The target is a protein containing a YjdM C-terminal domain. The site considered here spans short strands and adjoining loops, mixing charged side chains with a hydrophobic patch.

Target sequence: MSEEYVYDEATGEWVPAGEVSAATPASDGMEVRDSVGNLLADGDAVTLIKDLKVKGTSQTLKRGTAIKSIRLTGDPQEIDCRFDGIKGLVLRAEFVKKR

Starting nanobody: QVQLQESGGGLVAAGGSLRLSCAASGNTSRIRGMGWYRQAPGKERELVASISSKGYIRYADSVKGRFTISRDNAKNTVYLAMASLKPEDTAVYYCAAFTFLGDDDPDGAFLKKYYWGQGTQVTVSS

Computed backbone of the complex, before any changes:
């Protein structure tokens, strides 16, 4: 069977997955926590704890902006956000607080 | 630009197996994740499985234990091994890849830019 690899963003190459299905003590990486340690889950609402510039646009999301629904990506520091007017918005979990 | 080419779909009896492949080409160095989505008639496109550049994998609940996402770095190819197929798995399966727009600024918010394959039909007969 072919060897499984993951993309290494630092080098721009796919590398061995560290046997993702086998490697991982990353069980802790499945938990996503907000800026104050609250556990986040799909569908949670959050608010921004600081102003965040949206890369690739001239838009800044202000502190206190509400995100009505999030989705976890599998990355413990990352959330996908449903936000009107901005498709594909991704935030770091440490920049939000669960409502 | 990233181009994605899928293969491996087809007709299979319930309980059978298929393996989908998706080869990425173009500016693949910026890909932050790849995955498989599916869309059945009358339904919205839904995530099936994804694998990030950091190695994080996610599966839809409906496919856990039956489907396995993997990839081959030497070929810039991701795979979806599908086992124990059920008629409700019938759908067009799309490969997806995404990049982040702009520079990698840890203090900012990012936008995903998705790239899609053309789709491959998987039909599971009862």
């Amino acid at each position: 069977m072919s060897e499984e690899y993951v993309y290494d963003e630092a080098t721009g190459e796919w590398v061995p997955a560290g046997e993702v299905s086998a490697a991982t003590p990353a069980s802790d990486g499945m938990e996503v926590r907000d800026s104050v340690g609250n556990l986040l889950a799909d569908g949670d609402a959050v608010t921004l704890i600081k102003d965040l510039k949206v890369k690739g646009t001239s838009q800044t999301l202000k502190r206190g902006t509400a995100i009505k629904s999030i989705r976890l990506t599998g990355d413990p520091q990352e959330i996908d956000c449903r936000f009107d007017g901005i498709k594909g918005l991704v935030l770091r979990a440490e920049f939000v607080k669960k409502r | 630009q990233v181009q994605l080419q899928e293969s491996g779909g087809g007709l299979v009896a319930a309980g059978g197996s298929l393996r989908l492949s998706c080869a990425a080409s173009g500016n693949t160095s910026r890909i932050r994740g790849m995955g498989w989505y599916r869309q059945a008639p009358g339904k919205e496109r839904e995530l099936v499985a994804s694998i990030s550049s950091k190695g994080y994998i996610r599966y839809a609940d409906s496919v856990k234990g039956r489907f396995t996402i993997s990839r081959d770095n030497a070929k810039n190819t991701v795979y979806l091994a599908m086992a124990s197929l059920k008629p409700e798995d019938t759908a067009v399966y799309y490969c997806a890849a995404f990049t982040f727009l702009g520079d990698d600024d840890p203090d900012g918010a990012f936008l995903k830019k998705y790239y899609w394959g053309q789709g491959t039909q998987v039909t599971v007969s009862s």

All structures and binding effects described here are computed predictions rather than measurements. Numbering runs sequentially along each chain, not by an antibody scheme. Substitutions are always in the nanobody, whose binding loops are CDR1, CDR2 and CDR3. Each variant is compared with the parent sequence, the best design so far, and replaces it only if it does better.

## Variant 1: positions 107 and 108

CDR3 receives tyrosine in place of Asp107 and alanine in place of Gly108. Asp107 forms a salt bridge with target Lys50, while Gly108 grazes target Lys53 and Phe95. Predicted binding is reduced. No reliable pose emerges, so loss of the salt bridge is only a possible cause.

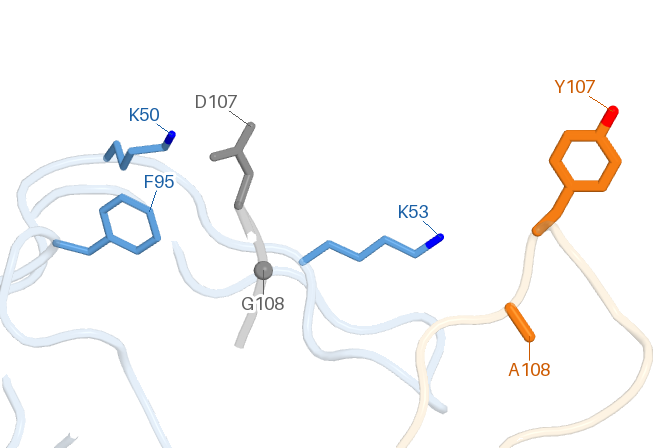
Tyrosine and alanine (orange) in place of Asp107 and Gly108 (gray), overlaid on the parent pose with target Lys50, Lys53 and Phe95 (blue). Throughout, dashed lines are the polar contacts of just the one model drawn; the text counts only contacts that most of the models share.

## Variant 2: positions 108 and 110

Alanine in place of Gly108 now accompanies histidine in place of Phe110, which rests against target Lys55 and pairs its backbone with target Val90. The modelled interaction gets stronger, and both substitutions carry forward.

In a shifted pose, His110 keeps those contacts, Ala108 meets target Lys55, and nanobody Ala109 reaches target Leu91. Closer packing may explain the gain, though neither substitution can be credited alone.

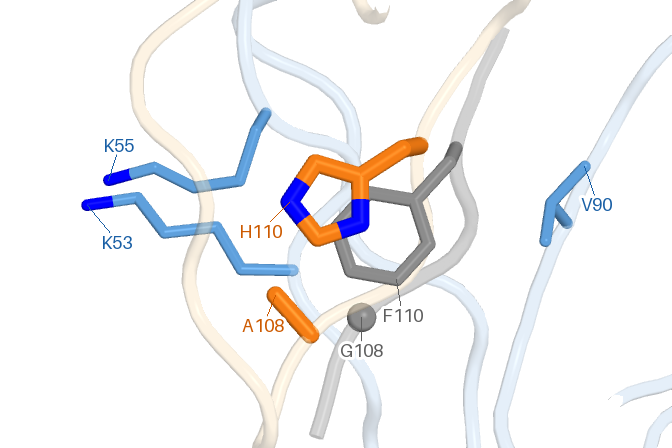
Alanine in place of Gly108 and histidine in place of Phe110, with target Lys53, Lys55 and Val90.

## Variant 3: positions 56 and 109

This variant has histidine in place of Tyr56 and arginine in place of Ala109. Tyr56, in CDR2, covers target Met30, Gly74, Asp75 and Pro76. Ala109 hydrogen-bonds backbone to backbone with target Lys53 and Lys55 and touches target Val54 and Leu91.

Predicted binding is greatly reduced. The pose is uncertain, but a long, charged arginine plausibly fits poorly among hydrophobic neighbours.

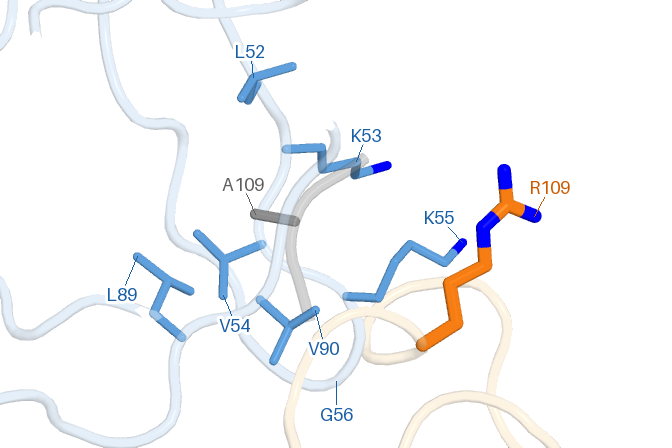
Arginine in place of Ala109, overlaid on the parent pose with target Leu52 through Gly56, Leu89 and Val90.

## Variant 4: positions 54 and 101

Next come threonine in place of Lys54, which pairs with target Asp75, and isoleucine in place of Leu101, which brushes target Lys55 and Gly56. Predicted binding is essentially unchanged, so the parent sequence stays.

Thr54 hydrogen-bonds to the backbone of target Gly74, perhaps offsetting the lost salt bridge. Nanobody Tyr56 trades target Asp75 and Pro76 for Thr73.

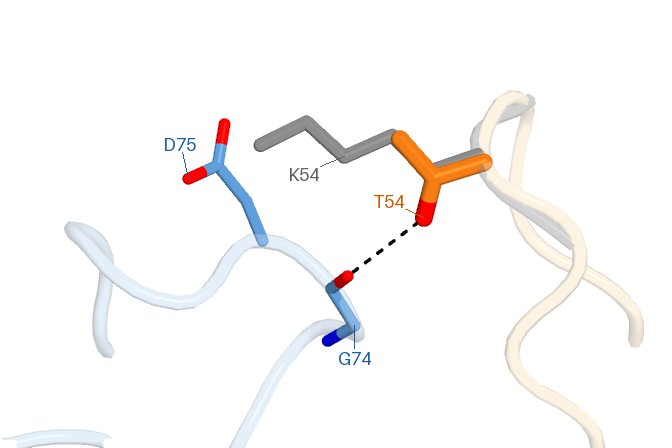
Threonine in place of Lys54, with target Gly74 and Asp75.

## Variant 5: positions 58 and 98

Lysine in place of Arg58 joins tyrosine in place of Phe98. Arg58 forms a salt bridge with target Asp42, hydrogen-bonds to the backbone of target Leu72 and touches target Thr73. Phe98 has no persistent contact.

The pair is predicted to be helpful and is kept. Lys58 preserves those interactions and also packs against target Leu72, while Tyr98 stays off the interface. Lysine may fit better, or tyrosine may act indirectly.

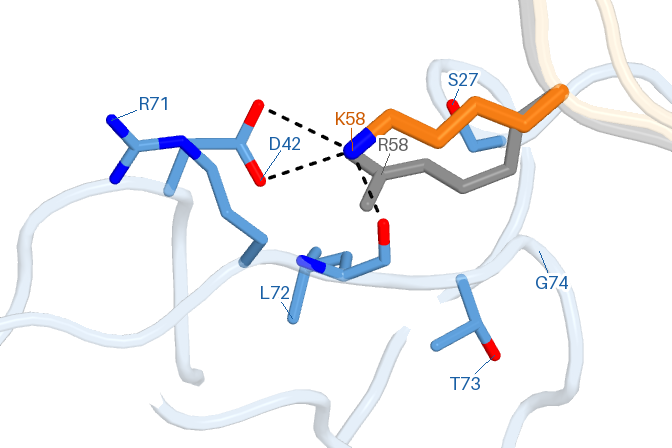
Lysine in place of Arg58, with target Asp42, Arg71, Leu72 and Thr73.

## Variant 6: positions 58 and 105

Glycine stands in place of Lys58, the partner of target Asp42, and glutamate in place of Asp105, which lies against target Lys55. The modelled interaction gets weaker.

Gly58 loses the lysine's contacts. New salt bridges, from Glu105 to target Lys55 and nanobody Arg32 to target Glu78, apparently cannot compensate.

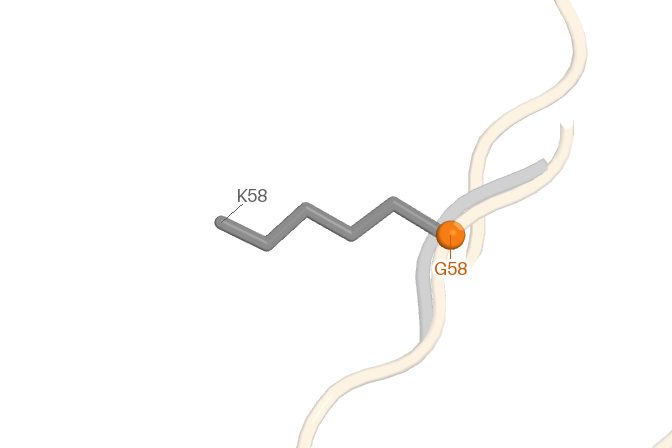
Glycine in place of Lys58, with no target residue near enough to draw.

## Variant 7: positions 103 and 114

CDR3 takes threonine in place of Asp103, which skims target Lys55, and lysine in place of Tyr114, which lacks a regular target partner. The combination is predicted to be very harmful. No dependable pose results, and the sparse original contacts do not explain why.

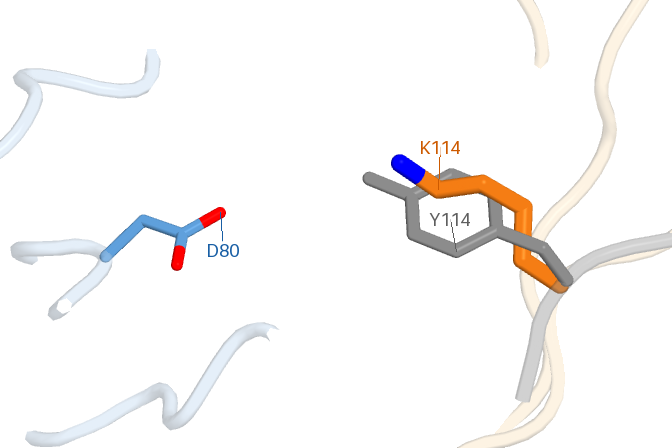
Lysine in place of Tyr114, overlaid on the parent pose with target Asp80.

## Variant 8: positions 55, 102 and 109

The substitutions are lysine in place of Gly55, asparagine in place of Gly102 and valine in place of Ala109. Both glycines only graze the target, whereas Ala109 sits against target Val54, Leu89 and Leu91. Predicted binding is sharply reduced.

Val109 adds target Leu52 and Asn102 meets target Lys55, but nanobody His110 loses its packing on that lysine. The branched valine may displace the loop, or the glycines' flexibility may matter.

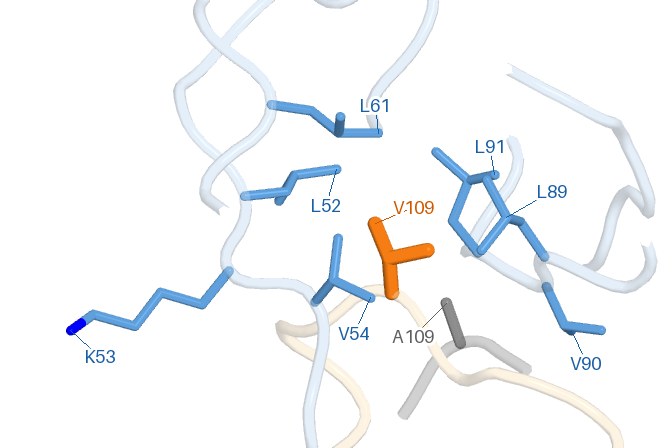
Valine in place of Ala109, with target Leu52, Val54, Leu89 and Leu91.

## Variant 9: positions 52 and 111

Threonine in place of Ser52, which has no lasting contact, comes with valine in place of Leu111, which touches target Val54 and Leu89. Predicted binding is improved, and both enter the parent sequence.

Val111 settles against target Ile86 and Thr52 brushes target Thr73, while nanobody Ala109 leaves target Leu91. The shorter valine may let CDR3 seat more comfortably, though threonine could contribute.

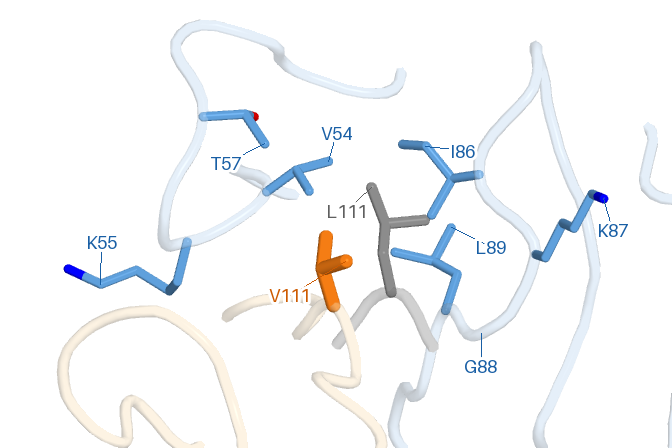
Valine in place of Leu111, with target Val54, Ile86 and Leu89.

## Variant 10: positions 56 and 58

CDR2 receives glutamine in place of Tyr56 and tryptophan in place of Lys58. Together the original residues engage target Met30, Asp42 and Leu72 through Pro76. The modelled interaction gets much weaker.

Gln56 retains only target Gly74, Trp58 finds no stable partner, and nanobody Lys54 loses target Asp75. Removing both ring packing and charge pairing probably loosens this loop.

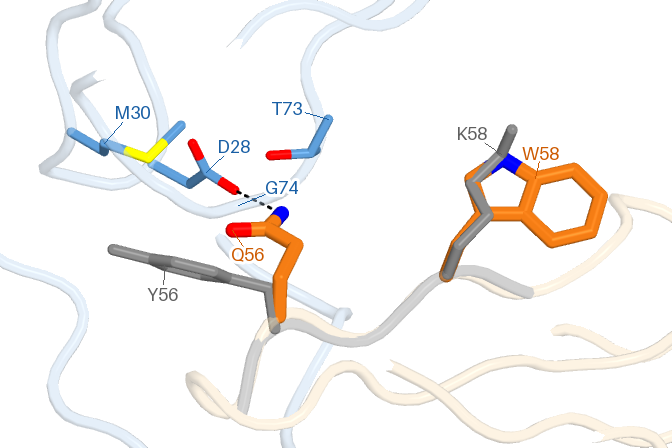
Glutamine in place of Tyr56 and tryptophan in place of Lys58, with target Asp28, Met30, Thr73 and Gly74.

## Variant 11: positions 99 and 104

Isoleucine in place of Thr99 and tyrosine in place of Asp104 alter CDR3 positions without sustained target contact. They are predicted to be harmless but bring no gain and are dropped. Neither new side chain engages the target, which likely explains the tolerance.

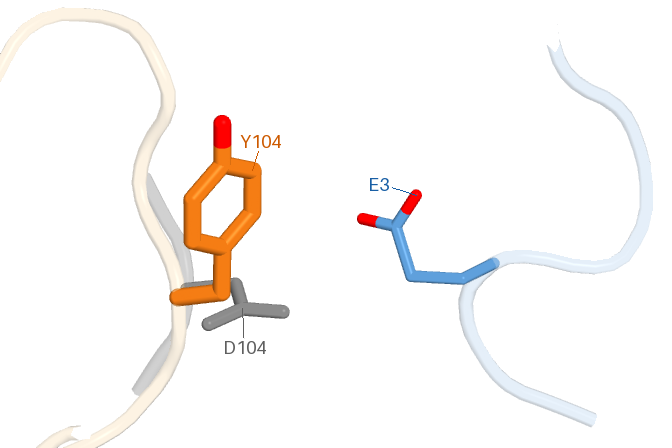
Tyrosine in place of Asp104, with target Glu3.

## Variant 12: positions 58 and 102

Arginine returns in place of Lys58, beside target Asp42, Leu72 and Thr73, with serine in place of Gly102, which grazes target Gly56. Predicted binding is reduced.

Arg58 keeps the lysine's contacts and adds target Gly74, while Ser102 meets target Lys55. These contacts do not explain the decline. A preference for lysine would agree with variant 5, but losing glycine could also matter.

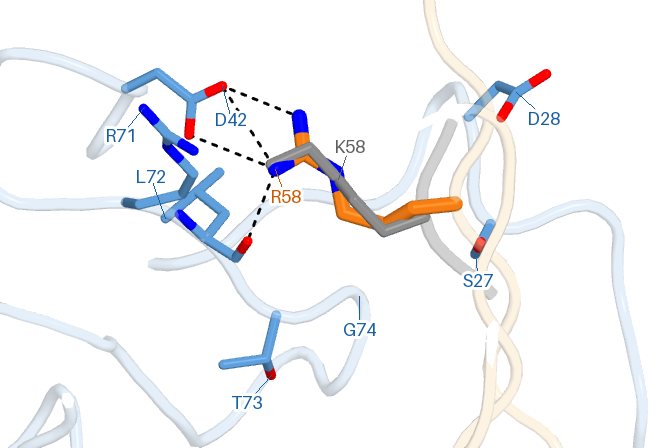
Arginine in place of Lys58, with target Asp42 and Arg71 through Gly74.

## Variant 13: positions 58 and 112

Asparagine in place of Lys58, the partner of target Asp42, accompanies serine in place of Lys112. Lys112 forms a salt bridge with target Asp80, packs against target Gly88 and Val90, and pairs backbones with that glycine.

The modelled interaction gets far weaker. Ser112 still hydrogen-bonds to target Gly88, but Asn58 merely brushes target Glu9. Losing the lysines' salt bridges is the likely cost.

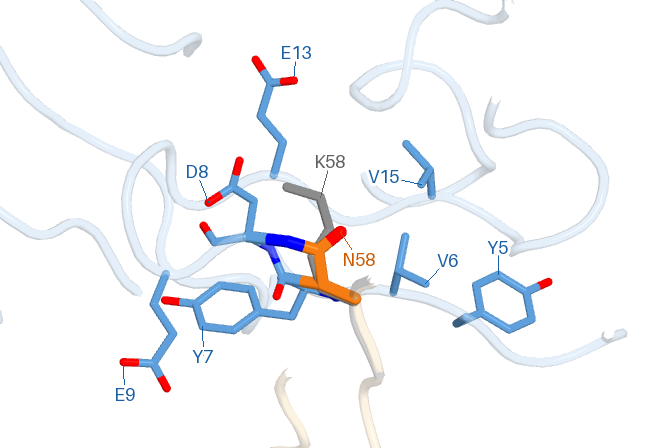
Asparagine in place of Lys58, with target Tyr5 through Glu9.

## Variant 14: positions 101 and 106

Here glycine is in place of Leu101, which skims target Lys55 and Gly56, and phenylalanine in place of Pro106, which skims target Arg92 and Phe95. The pair is predicted to be harmful.

Phe106 packs against both its neighbours, and nanobody Asp107 pairs with target Lys50. Adding glycine while removing proline may make CDR3 flexible enough to outweigh these gains.

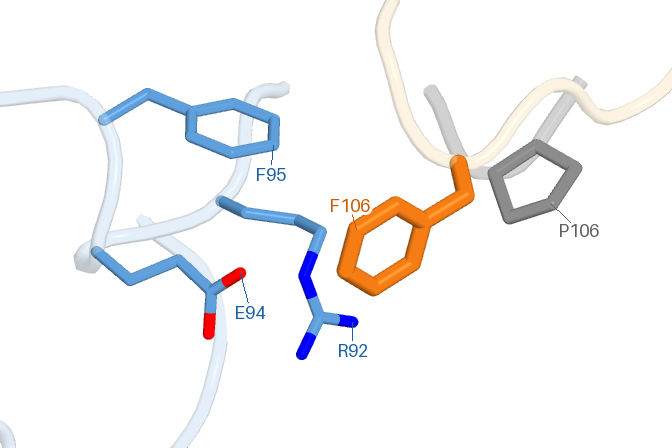
Phenylalanine in place of Pro106, with target Arg92, Glu94 and Phe95.

## Variant 15: positions 50 and 112

Lysine in place of Ser50, lightly touching target Thr73, joins glycine in place of Lys112, the partner of target Asp80. Predicted binding is greatly reduced.

The new lysine remains marginal. Gly112 keeps the backbone bond to target Gly88 but loses the salt bridge and packing, suggesting, as in variant 13, that this side chain matters.

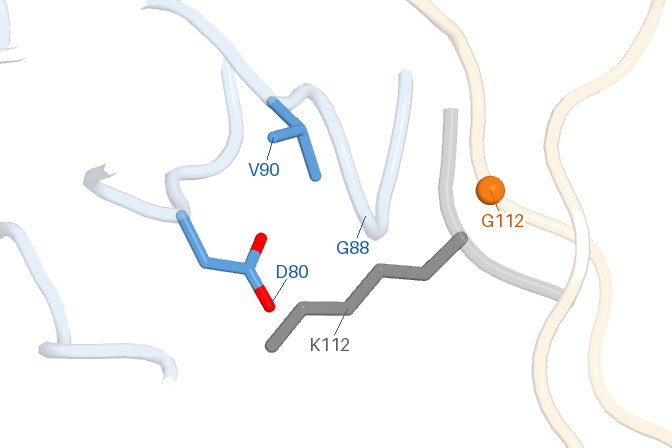
Glycine in place of Lys112, with target Asp80, Gly88 and Val90.

## Variant 16: positions 52, 100 and 109

This variant carries serine in place of Thr52, isoleucine in place of Phe100 and leucine in place of Ala109. Thr52 grazes target Thr73, Phe100 rests on target Val90, and Ala109 touches target Val54 and Leu89. The modelled interaction gets much weaker.

Leu109 additionally reaches target Leu52, Leu61 and Leu91, but Ile100 scarcely meets target Val90 and nanobody Val111 loses target Ile86. Extra bulk may disturb neighbouring packing, and the missing aromatic ring may contribute.

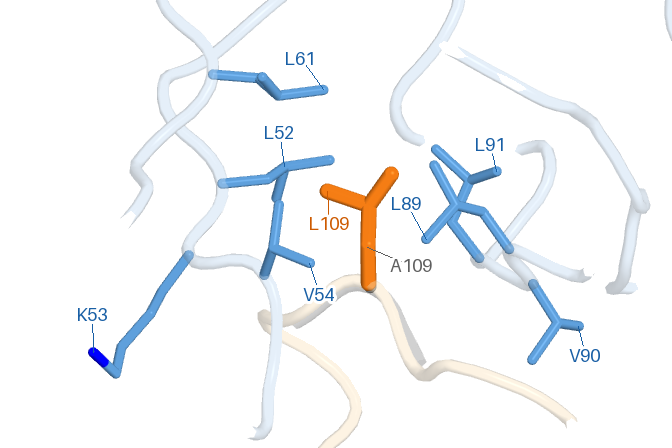
Leucine in place of Ala109, with target Leu52, Val54, Leu61, Leu89 and Leu91.

## Variant 17: positions 32, 34 and 59

CDR1 takes glutamate in place of Arg32 and arginine in place of Met34, and CDR2 takes serine in place of Tyr59. Of the original residues, only Tyr59 consistently touches the target, at Asp28. Predicted binding is improved, and all three are kept.

Ser59 hydrogen-bonds to target Asp28 through both backbone and side chain, and nanobody Ile57 now packs there too. A small hydroxyl side chain plausibly suits this aspartate, although the CDR1 substitutions could act from a distance.

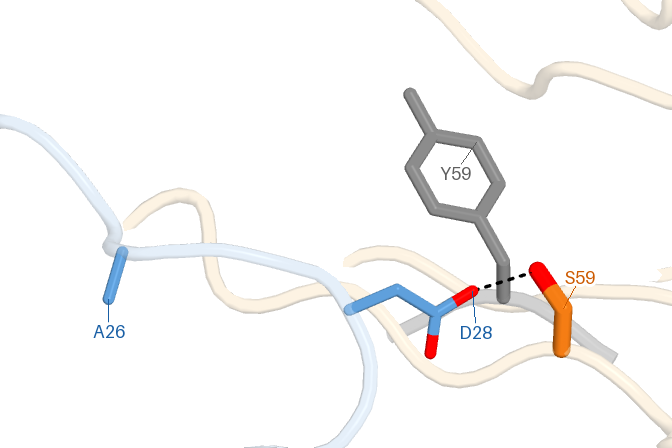
Serine in place of Tyr59, with target Ala26 and Asp28.

## Variant 18: positions 102 and 112

Aspartate in place of Gly102, which brushes target Gly56, comes with histidine in place of Lys112, which pairs with target Asp80. Together they are predicted to be very harmful. No trustworthy pose emerges, but histidine, shorter and mostly neutral, would probably not sustain the salt bridge.

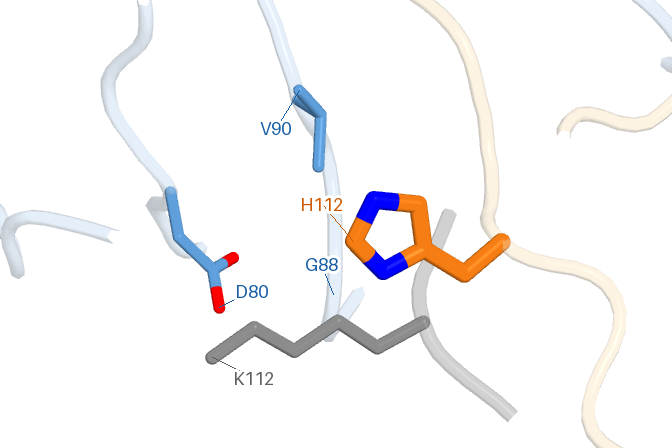
Histidine in place of Lys112, with target Asp80, Gly88 and Val90.

## Variant 19: positions 107, 113 and 114

Tyrosine in place of Asp107 accompanies aspartate in place of both Lys113 and Tyr114. Asp107 now only grazes target Lys50, Leu52 and Phe95, and the others have no regular partner. Predicted binding is about unchanged, and the parent sequence stays.

Tyr107 packs against target Phe95. Unlike in variant 1, it has no salt bridge to break, which may explain the tolerance.

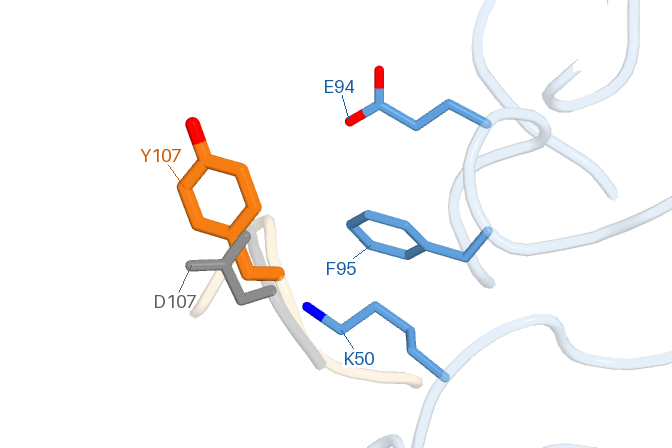
Tyrosine in place of Asp107, with target Lys50, Glu94 and Phe95.

## What the predictions favor

Variant 17 is the best design overall, with a confidently modelled interface and predicted binding greatly improved over the start.

Final sequence: QVQLQESGGGLVAAGGSLRLSCAASGNTSRIEGRGWYRQAPGKERELVASITSKGYIKSADSVKGRFTISRDNAKNTVYLAMASLKPEDTAVYYCAAYTFLGDDDPDAAHVKKYYWGQGTQVTVSS

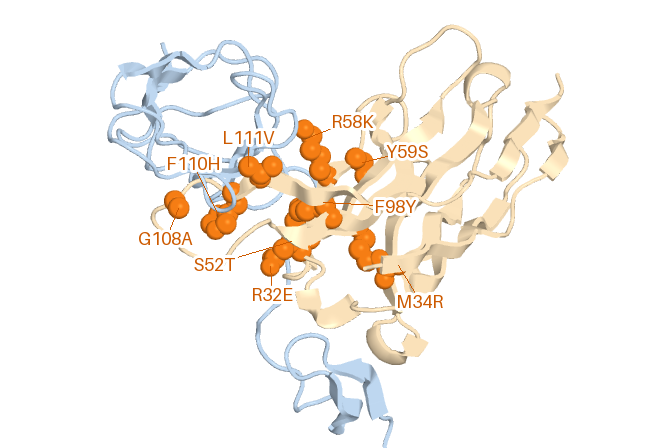
The final complex, with the target pale blue, the nanobody pale orange and side chains differing from the start as orange spheres.

Because substitutions come in groups, individual preferences are inferences. In CDR2, the predictions favor tyrosine at 56 against target Met30 and Gly74 through Pro76, lysine at 58 facing target Asp42, and a small hydrogen-bonding residue at 59 beside target Asp28.

In CDR3, they favor backbone pairing with target Lys53, Lys55, Gly88 and Val90, supported by alanines at 108 and 109, histidine at 110 and a compact hydrophobic residue at 111. Phenylalanine at 100 covers target Val90, and lysine at 112 reaches target Asp80.

The predictions argue against enlarging nanobody Ala109, replacing Gly102, or removing the positive charge at 58 or 112, even when new contacts appear elsewhere.